# Side-chain recognition of an EthD family reductase by a nanobody

The site studied here, on an EthD family reductase from an Actinomycetes bacterium, posed a problem of mixed chemistry. Leucine, methionine and tryptophan side chains lay close to an acidic glutamate and accessible backbone, so a binder had to cover nonpolar surface while also satisfying polar groups.

Target sequence: MYKVIWATKLNAEKTREEADRHWREIHAPLMSKVPGLERYVQNLWVEALDPSVPGPEQIHLHSEAWFTDEAAYLAAMGSPEWAAVAEDSPKCFDNSGLLGAVLEERVMFERGA

Starting nanobody sequence: QVQLVESGGGLVQAGGSLRLSCTASGYTLSGNLVAWYRQAPGKERELVAAIYSNGRTFYADSVKGRFTISRDNTKNTVSLQMDSLKPEDTAVYYCNALELDRSGFPREQFWGQGTQVTVSS

The two are predicted to dock like this:
């Protein structure tokens, strides 16, 4: 698996509920059409562990995507399905602070496995 | 206006070589992810090779060791050197350029019109 993560803020010109609803109901179905994408997880940040951290400067969400391999990731990025995802992205996100990375996922422990 | 133009296609015998070029006008390739795709009749388009902005390359398993992708920023050109060609390499080859933001998120993509490569046995 080739794992990619993106972290960012919700679209500031919408309420949190409106941006999150768009993310779940419009953006996620577009992602589901992307070829070679095996798993897609949305992580909405609900509360900072340190309550003194200012909310407007925090990351509000991160998404996780697992592609079959690097070839599948590259093909997905050049697909018309991804073009639709990219066009939709600013409707739910503030892309000015978007961060992305390719990850090596390491499961170090699972209790009761 | 952005245009990507492929050249260098043609007819070649099996075992031969061709060099494809993709040149951009109205757009700078040097900071972008550039890829070659191919599509044979009745088949889906497939990724062949890619070159990242930092020069790292990727090759499909079917072409590793035979094809070499390279970038010449002074000519705003990306090339695909194709050696040891086989009949199964016969396809229309397309250049694709992906404009990435700072996160690596593809924001815009551009395609060439394609160039035919035909490998005879």
């Amino acid at each position: 698996m080739y794992k990619v993560i993106w972290a960012t803020k919700l679209n500031a010109e919408k309420t949190r509920e409106e941006a999150d609803r768009h993310w779940r109901e419009i953006h996620a179905p577009l992602m589901s059409k992307v070829p070679g994408l095996e798993r897609y997880v949305q992580n909405l940040w609900v509360e900072a562990l340190d309550p003194s951290v200012p909310g407007p400067e925090q990351i509000h969400l991160h998404s996780e995507a697992w592609f079959t391999d690097e070839a599948a990731y590259l093909a997905a990025m050049g697909s018309p399905e991804w073009a639709a995802v990219a066009e939709d992205s600013p409707k739910c996100f503030d892309n000015s602070g978007l961060l992305g990375a390719v990850l090596e996922e390491r499961v170090m422990f699972e209790r009761g496995a | 206006q952005v245009q990507l133009v492929e050249s260098g296609g043609g007819l070649v015998q099996a075992g031969g070589s061709l060099r494809l070029s993709c040149t951009a006008s109205g757009y700078t390739l040097s900071g972008n992810l550039v890829a070659w795709y191919r599509q044979a009749p009745g088949k889906e388009r497939e990724l062949v090779a890619a070159i990242y902005s930092n020069g790292r390359t990727f090759y499909a398993d079917s072409v590793k060791g035979r094809f070499t992708i390279s970038r010449d920023n002074t000519k705003n050109t990306v090339s695909l050197q194709m050696d040891s060609l086989k009949p199964e390499d016969t396809a229309v080859y397309y250049c694709n350029a992906l404009e990435l933001d700072r996160s690596g998120f593809p924001r815009e993509q551009f395609w060439g019109q394609g160039t035919q490569v035909t490998v005879s046995s």

Residues are numbered sequentially along each chain, without an antibody numbering scheme. All structures were computed, and every change in binding reflects a model's assessment of the interface rather than a measurement.

In the starting model, the binder's framework and its CDR1 and CDR2 loops met the target helix bearing E70, A71 and L74. CDR3 ran past target M77 and G78 toward W82 and W6. Each candidate carried swaps in the binder and was compared with the parent sequence, the best design up to that point. Its swaps were retained only if it became the new parent.

## The tip of CDR3

The first candidate combined D101P and F105Y. Binder D101 had no steady contact, while F105 rested against target W6, W82, A86 and L98. The variant was predicted to engage the target about as strongly as the parent sequence did. P101 also stayed clear of the target, whereas Y105 reached further, adding V85, S89, F93 and a hydrogen bond to H27. The cost of burying a hydroxyl may have offset these additions.

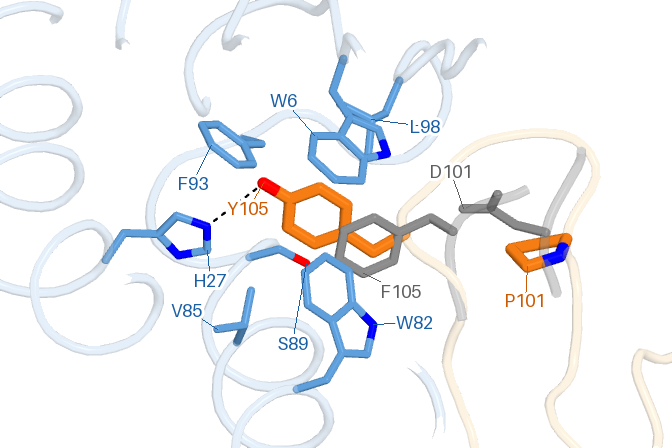
The F105Y and D101P candidate is shown near target W6, H27, W82 and F93, with old side chains in gray, new ones in orange and target residues in blue. These views use one predicted model apiece and draw its polar contacts as dashes; only those that persist from model to model count as bonds in the text.

F58R and F105H replaced the same CDR3 phenylalanine and another in CDR2, which lay on target E70, A71 and L74. Predicted binding deteriorated sharply, and the model could not place the binder reliably. Making both contact patches more polar may have removed too much hydrophobic packing, although the separate effects were unresolved.

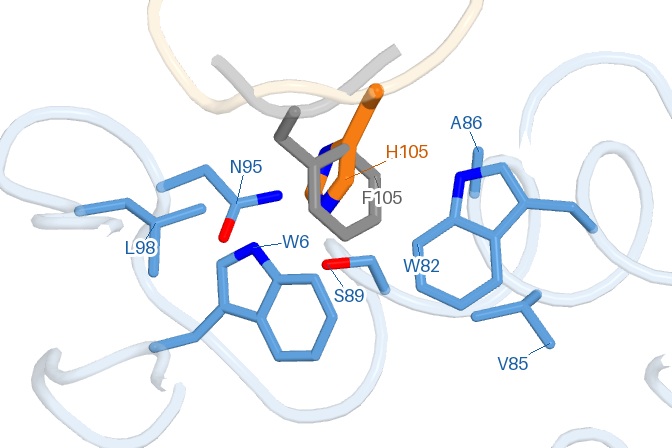
F105H is shown with target W6, W82, A86 and L98.

## The helix from target E70 to M77

L98H altered the binder leucine that leaned on target M77. Relative to the parent sequence, modelled binding persisted essentially unchanged. Histidine kept that contact, and binder A50, F105 and W111 gained contacts with target L74, S89 and G78, respectively. A flat, largely neutral ring could apparently stand in for leucine beside the methionine.

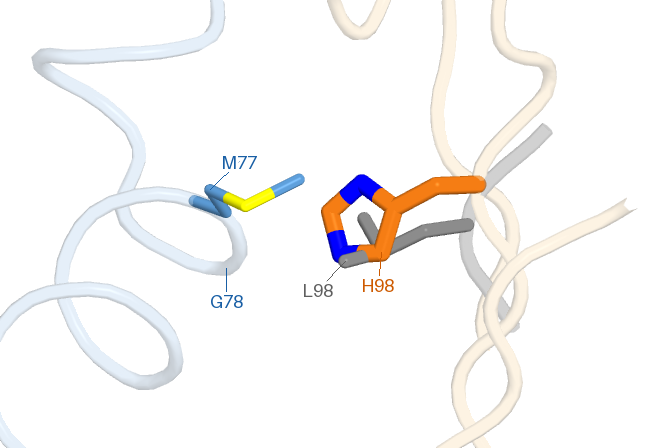
L98H is shown with target M77 and G78.

L98R put arginine at the same binder position, again in place of the leucine on target M77. This variant was expected to engage the target less strongly than the parent did, and no dependable arrangement of the complex emerged. Given the tolerance of histidine, the likely difficulty was arginine's length or its full charge on an uncharged patch.

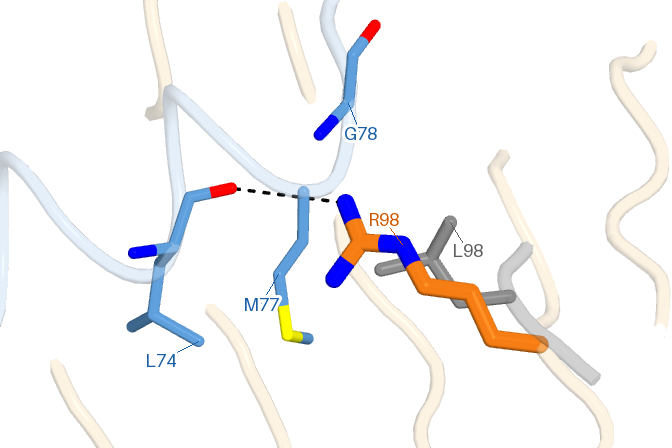
L98R is shown with target L74, M77 and G78.

F58Y and L98Q together changed the ring on target E70, A71 and L74 and the leucine on target M77. Computed binding fell below the parent's. Both new residues kept the old contacts, and Q98 added a hydrogen bond to the M77 backbone, while binder F105 lost target A86. The new bond may not have repaid the cost of stripping water from the added polar groups.

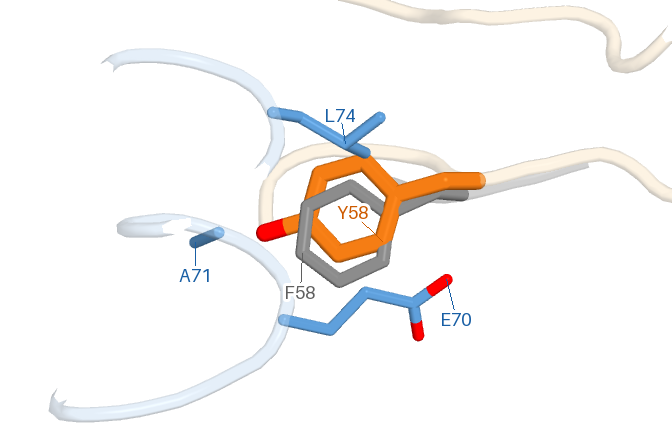
F58Y is shown with target E70, A71 and L74.

R56A and F58M removed the binder's salt bridge to target E70 and the neighbouring ring on E70, A71 and L74. Against the parent sequence, predicted binding was far poorer, with no trustworthy pose. Losing a charge pair and a rigid packing surface together plausibly loosened the hold of CDR2 on the helix.

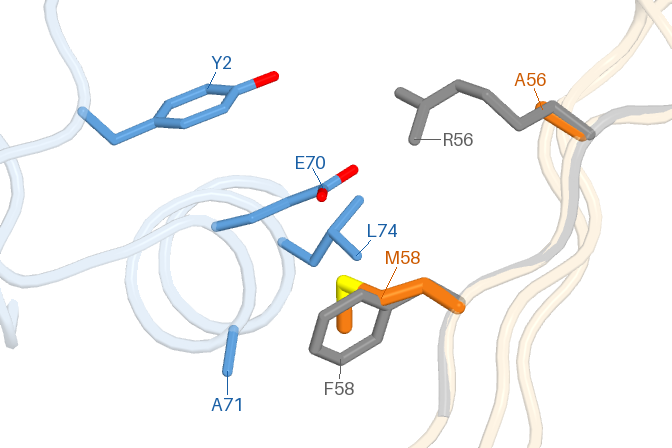
The F58M and R56A variant is laid onto the earlier design's pose, beside target E70, A71 and L74.

## CDR2 and the length of CDR3

The next candidate paired Y52F with F105Q. Binder Y52 hydrogen-bonded to target E70 and touched L74, while F105 lay among target W6, W82, A86 and L98. The variant was predicted to engage the target more strongly and became the parent sequence. F52 kept L74 but gave up the hydrogen bond, and binder L33 lost its packing on L74. Q105 touched only the tryptophans and hydrogen-bonded to W82. Its amide may have suited the polar edge of that ring, or position 52 may have benefited from shedding a hydroxyl, but neither swap was tested alone.

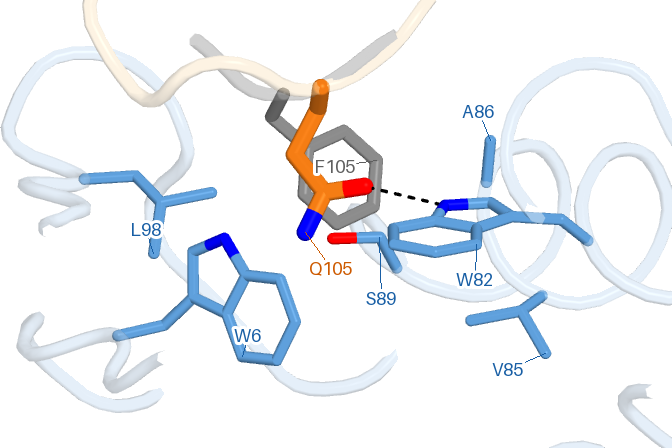
F105Q is shown with target W6, W82, A86 and L98.

Q109S shortened a glutamine that lay against target G78 and hydrogen-bonded to its backbone. Modelled binding held roughly steady, so the parent was kept. Serine only grazed G78, and binder Q105 lost its packing on target W82. Binder Y37 and L98, however, gained contacts with target A75 and G78, respectively, which may have compensated.

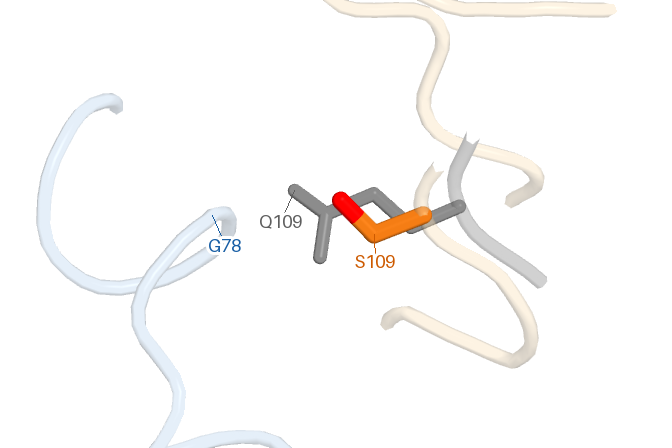
Q109S is shown with target G78.

A50P and L98V changed an alanine that just brushed target L74 and the binder leucine on target M77. Compared with the parent, expected binding dropped steeply, and the binder's placement became uncertain. Proline could have disturbed the backbone at the start of CDR2, or valine could have been too short to cover M77.

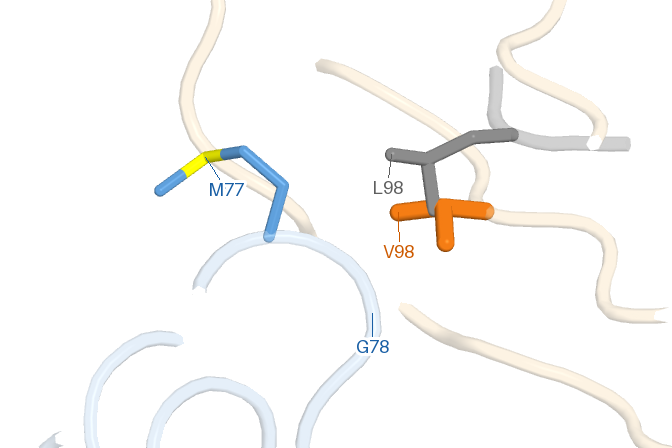
L98V is shown with target M77 and G78.

F58M and L98Q revisited the ring on target E70, A71 and L74 and the leucine beside target M77. This variant was predicted to engage the target far less strongly than the parent did, and it yielded no convincing pose. L98Q had accompanied a smaller loss when paired with F58Y, hinting that a ring at position 58 mattered, although the parent had changed in between.

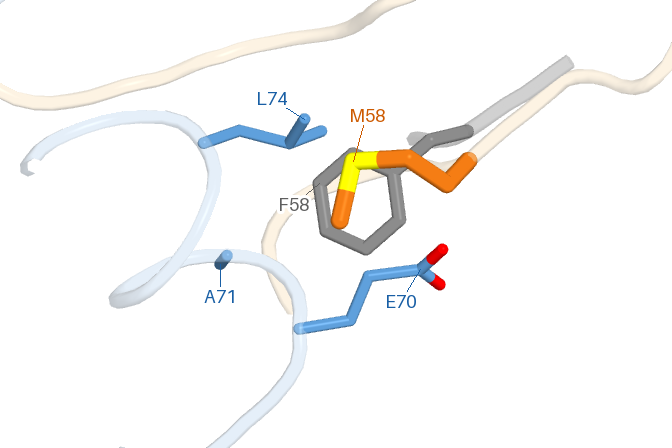
F58M is shown with target E70, A71 and L74.

## Target E70 and the turn of CDR3

R56Y replaced only the arginine that formed the salt bridge to target E70. Computed binding deteriorated. Tyrosine found no steady partner, binder F58 lost target L74, and binder S103 lost target L99. Binder L100 and P106 gained contact with target M77, and the G104 backbone bonded to target Y73. These gains apparently could not replace the charge pair.

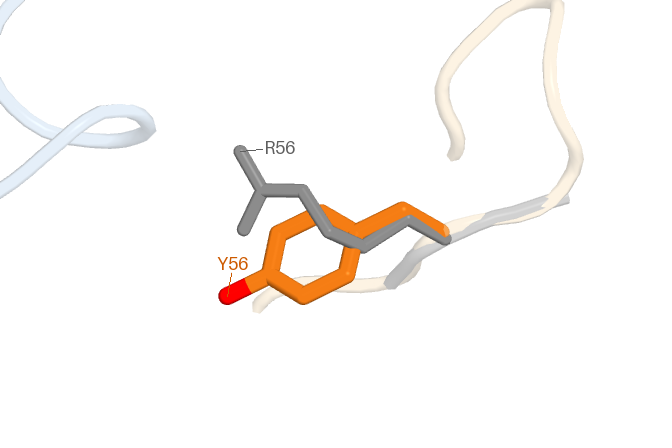
R56Y is shown with the old binder laid onto the new pose and no target residue close enough to be drawn.

F58R and P106N exchanged the ring on target E70, A71 and L74 and the proline resting on target W82. Relative to the parent, predicted binding weakened. R58 formed a salt bridge to E70 but left A71 and L74, and N106 traded W82 for a hydrogen bond to the M77 backbone. CDR3 again gained contacts with target M77 and Y73, while losing target L99 and the bond from Q105 to W82. The new polar interactions seemed a poor exchange for the lost packing.

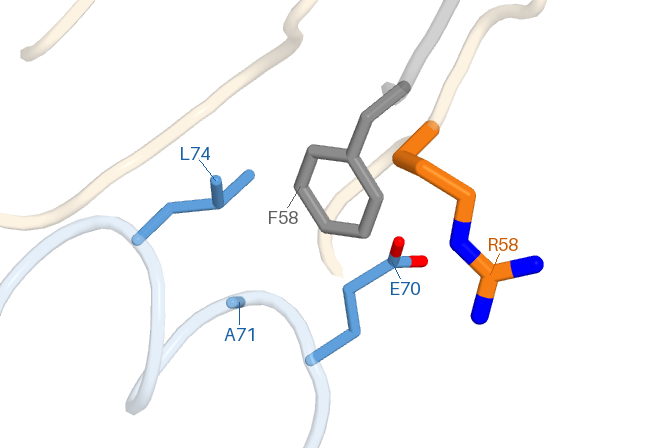
F58R is shown with target E70, A71 and L74.

P106Y changed that proline on target W82 alone. The variant was expected to engage the target less strongly than the parent did. Despite its size, tyrosine only skimmed target M77, W82 and A86, and Q105 again lost its hydrogen bond. Since both replacements of P106 coincided with this loss, the proline probably helped to orient its neighbour.

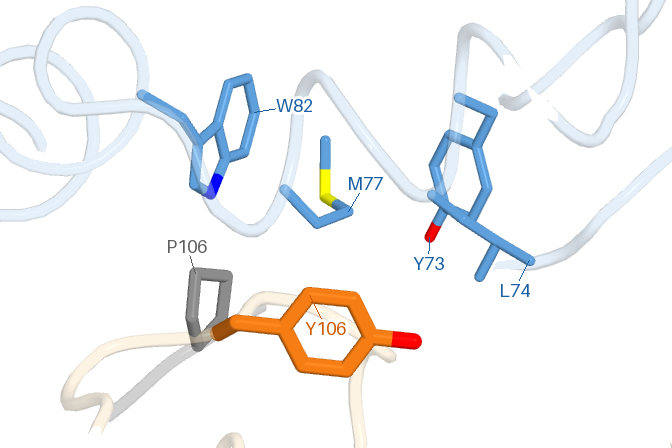
P106Y is shown with target Y73, L74, M77 and W82.

R56K and S103D altered the partner of target E70 and a serine lying against target L98 and L99. Modelled binding deteriorated severely, leaving no credible pose. Lysine preserved the charge but may have lacked arginine's reach and bonding geometry, while aspartate brought a charge toward nonpolar side chains. Either could have been responsible.

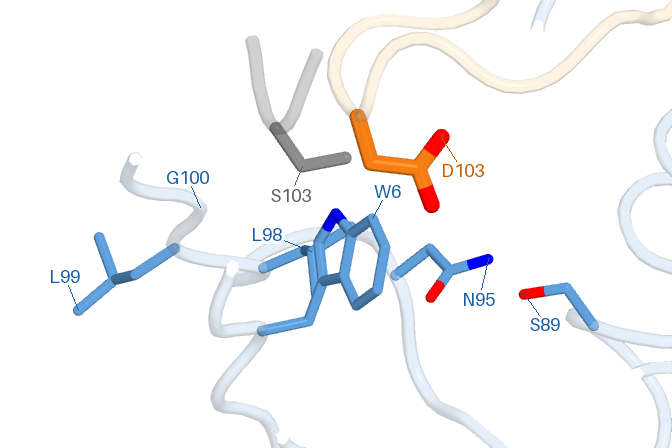
S103D is shown with target W6, L98, L99 and G100.

## Packing around target L74 and M77

L33P changed a CDR1 leucine that by then made only glancing contact with target L74 and M77. Against the parent, predicted binding improved greatly, and this candidate became the parent sequence. P33 sat against target L74, binder F52 gained target E70, and binder L98 spread onto target L74 and G78. Binder L47 and F58 left L74, and F58 also left E70. The compact, rigid proline may have let the helix settle closer to CDR1 and CDR3.

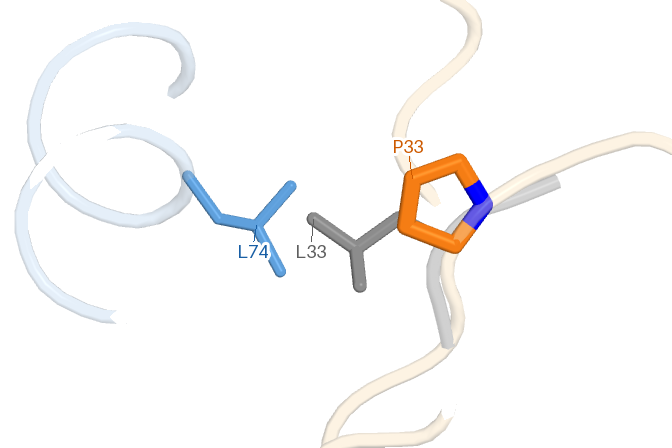
L33P is shown beside target L74, with the old binder laid onto the new pose.

L100V shortened a binder leucine that now rested on target M77. The variant was predicted to engage the target far less strongly than the parent did. Valine made no steady contact, and binder L98 lost target G78. The side chain probably needed leucine's reach, and valine's branching near the backbone may also have altered the loop.

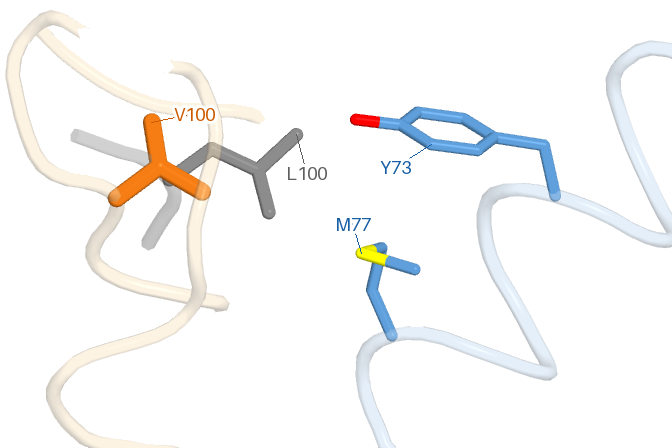
L100V is shown with target Y73 and M77.

## What the target asks of a binder

The best design overall carried L33P, Y52F and F105Q. Its interface was modelled with confidence, and its predicted binding was far better than that of the starting nanobody.

Final nanobody sequence: QVQLVESGGGLVQAGGSLRLSCTASGYTLSGNPVAWYRQAPGKERELVAAIFSNGRTFYADSVKGRFTISRDNTKNTVSLQMDSLKPEDTAVYYCNALELDRSGQPREQFWGQGTQVTVSS

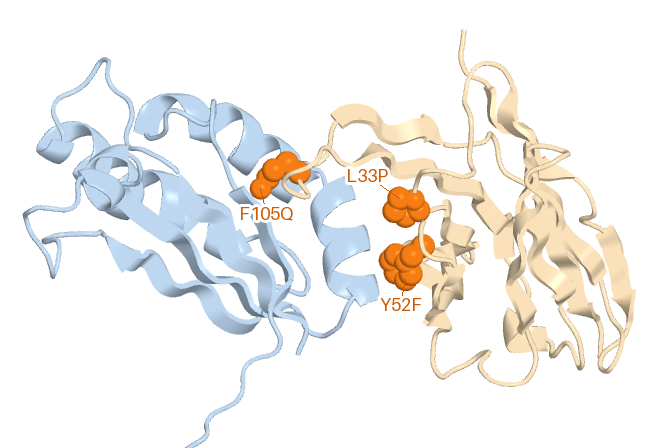
The final complex is shown with the target in pale blue, the binder in pale orange and the side chains that differ from the start as orange spheres.

Along the helix, the predictions favored proline at binder position 33 against target L74 and arginine at 56 opposite target E70. The best design also had phenylalanines at 52 and 58, though neither position was varied alone. Over target M77, leucine was preferred to valine at binder position 100, and position 98 accepted leucine or histidine.

At the CDR3 tip, the favored arrangement placed Q105 against target W6 and W82, supported by P106, while the backbones of binder S103 and G104 bonded to target W6 and Y73. A hydrophobic ring was not essential at 105, and position 109 tolerated serine.

The predictions argued against removing the salt bridge at binder position 56, placing arginine at 98, shortening L100 or replacing P106. Methionine or arginine at 58, proline at 50 and aspartate at 103 also warranted caution, although they appeared only in paired swaps. Extra hydrogen bonds or salt bridges were no guarantee of a predicted gain, particularly where they displaced close nonpolar packing.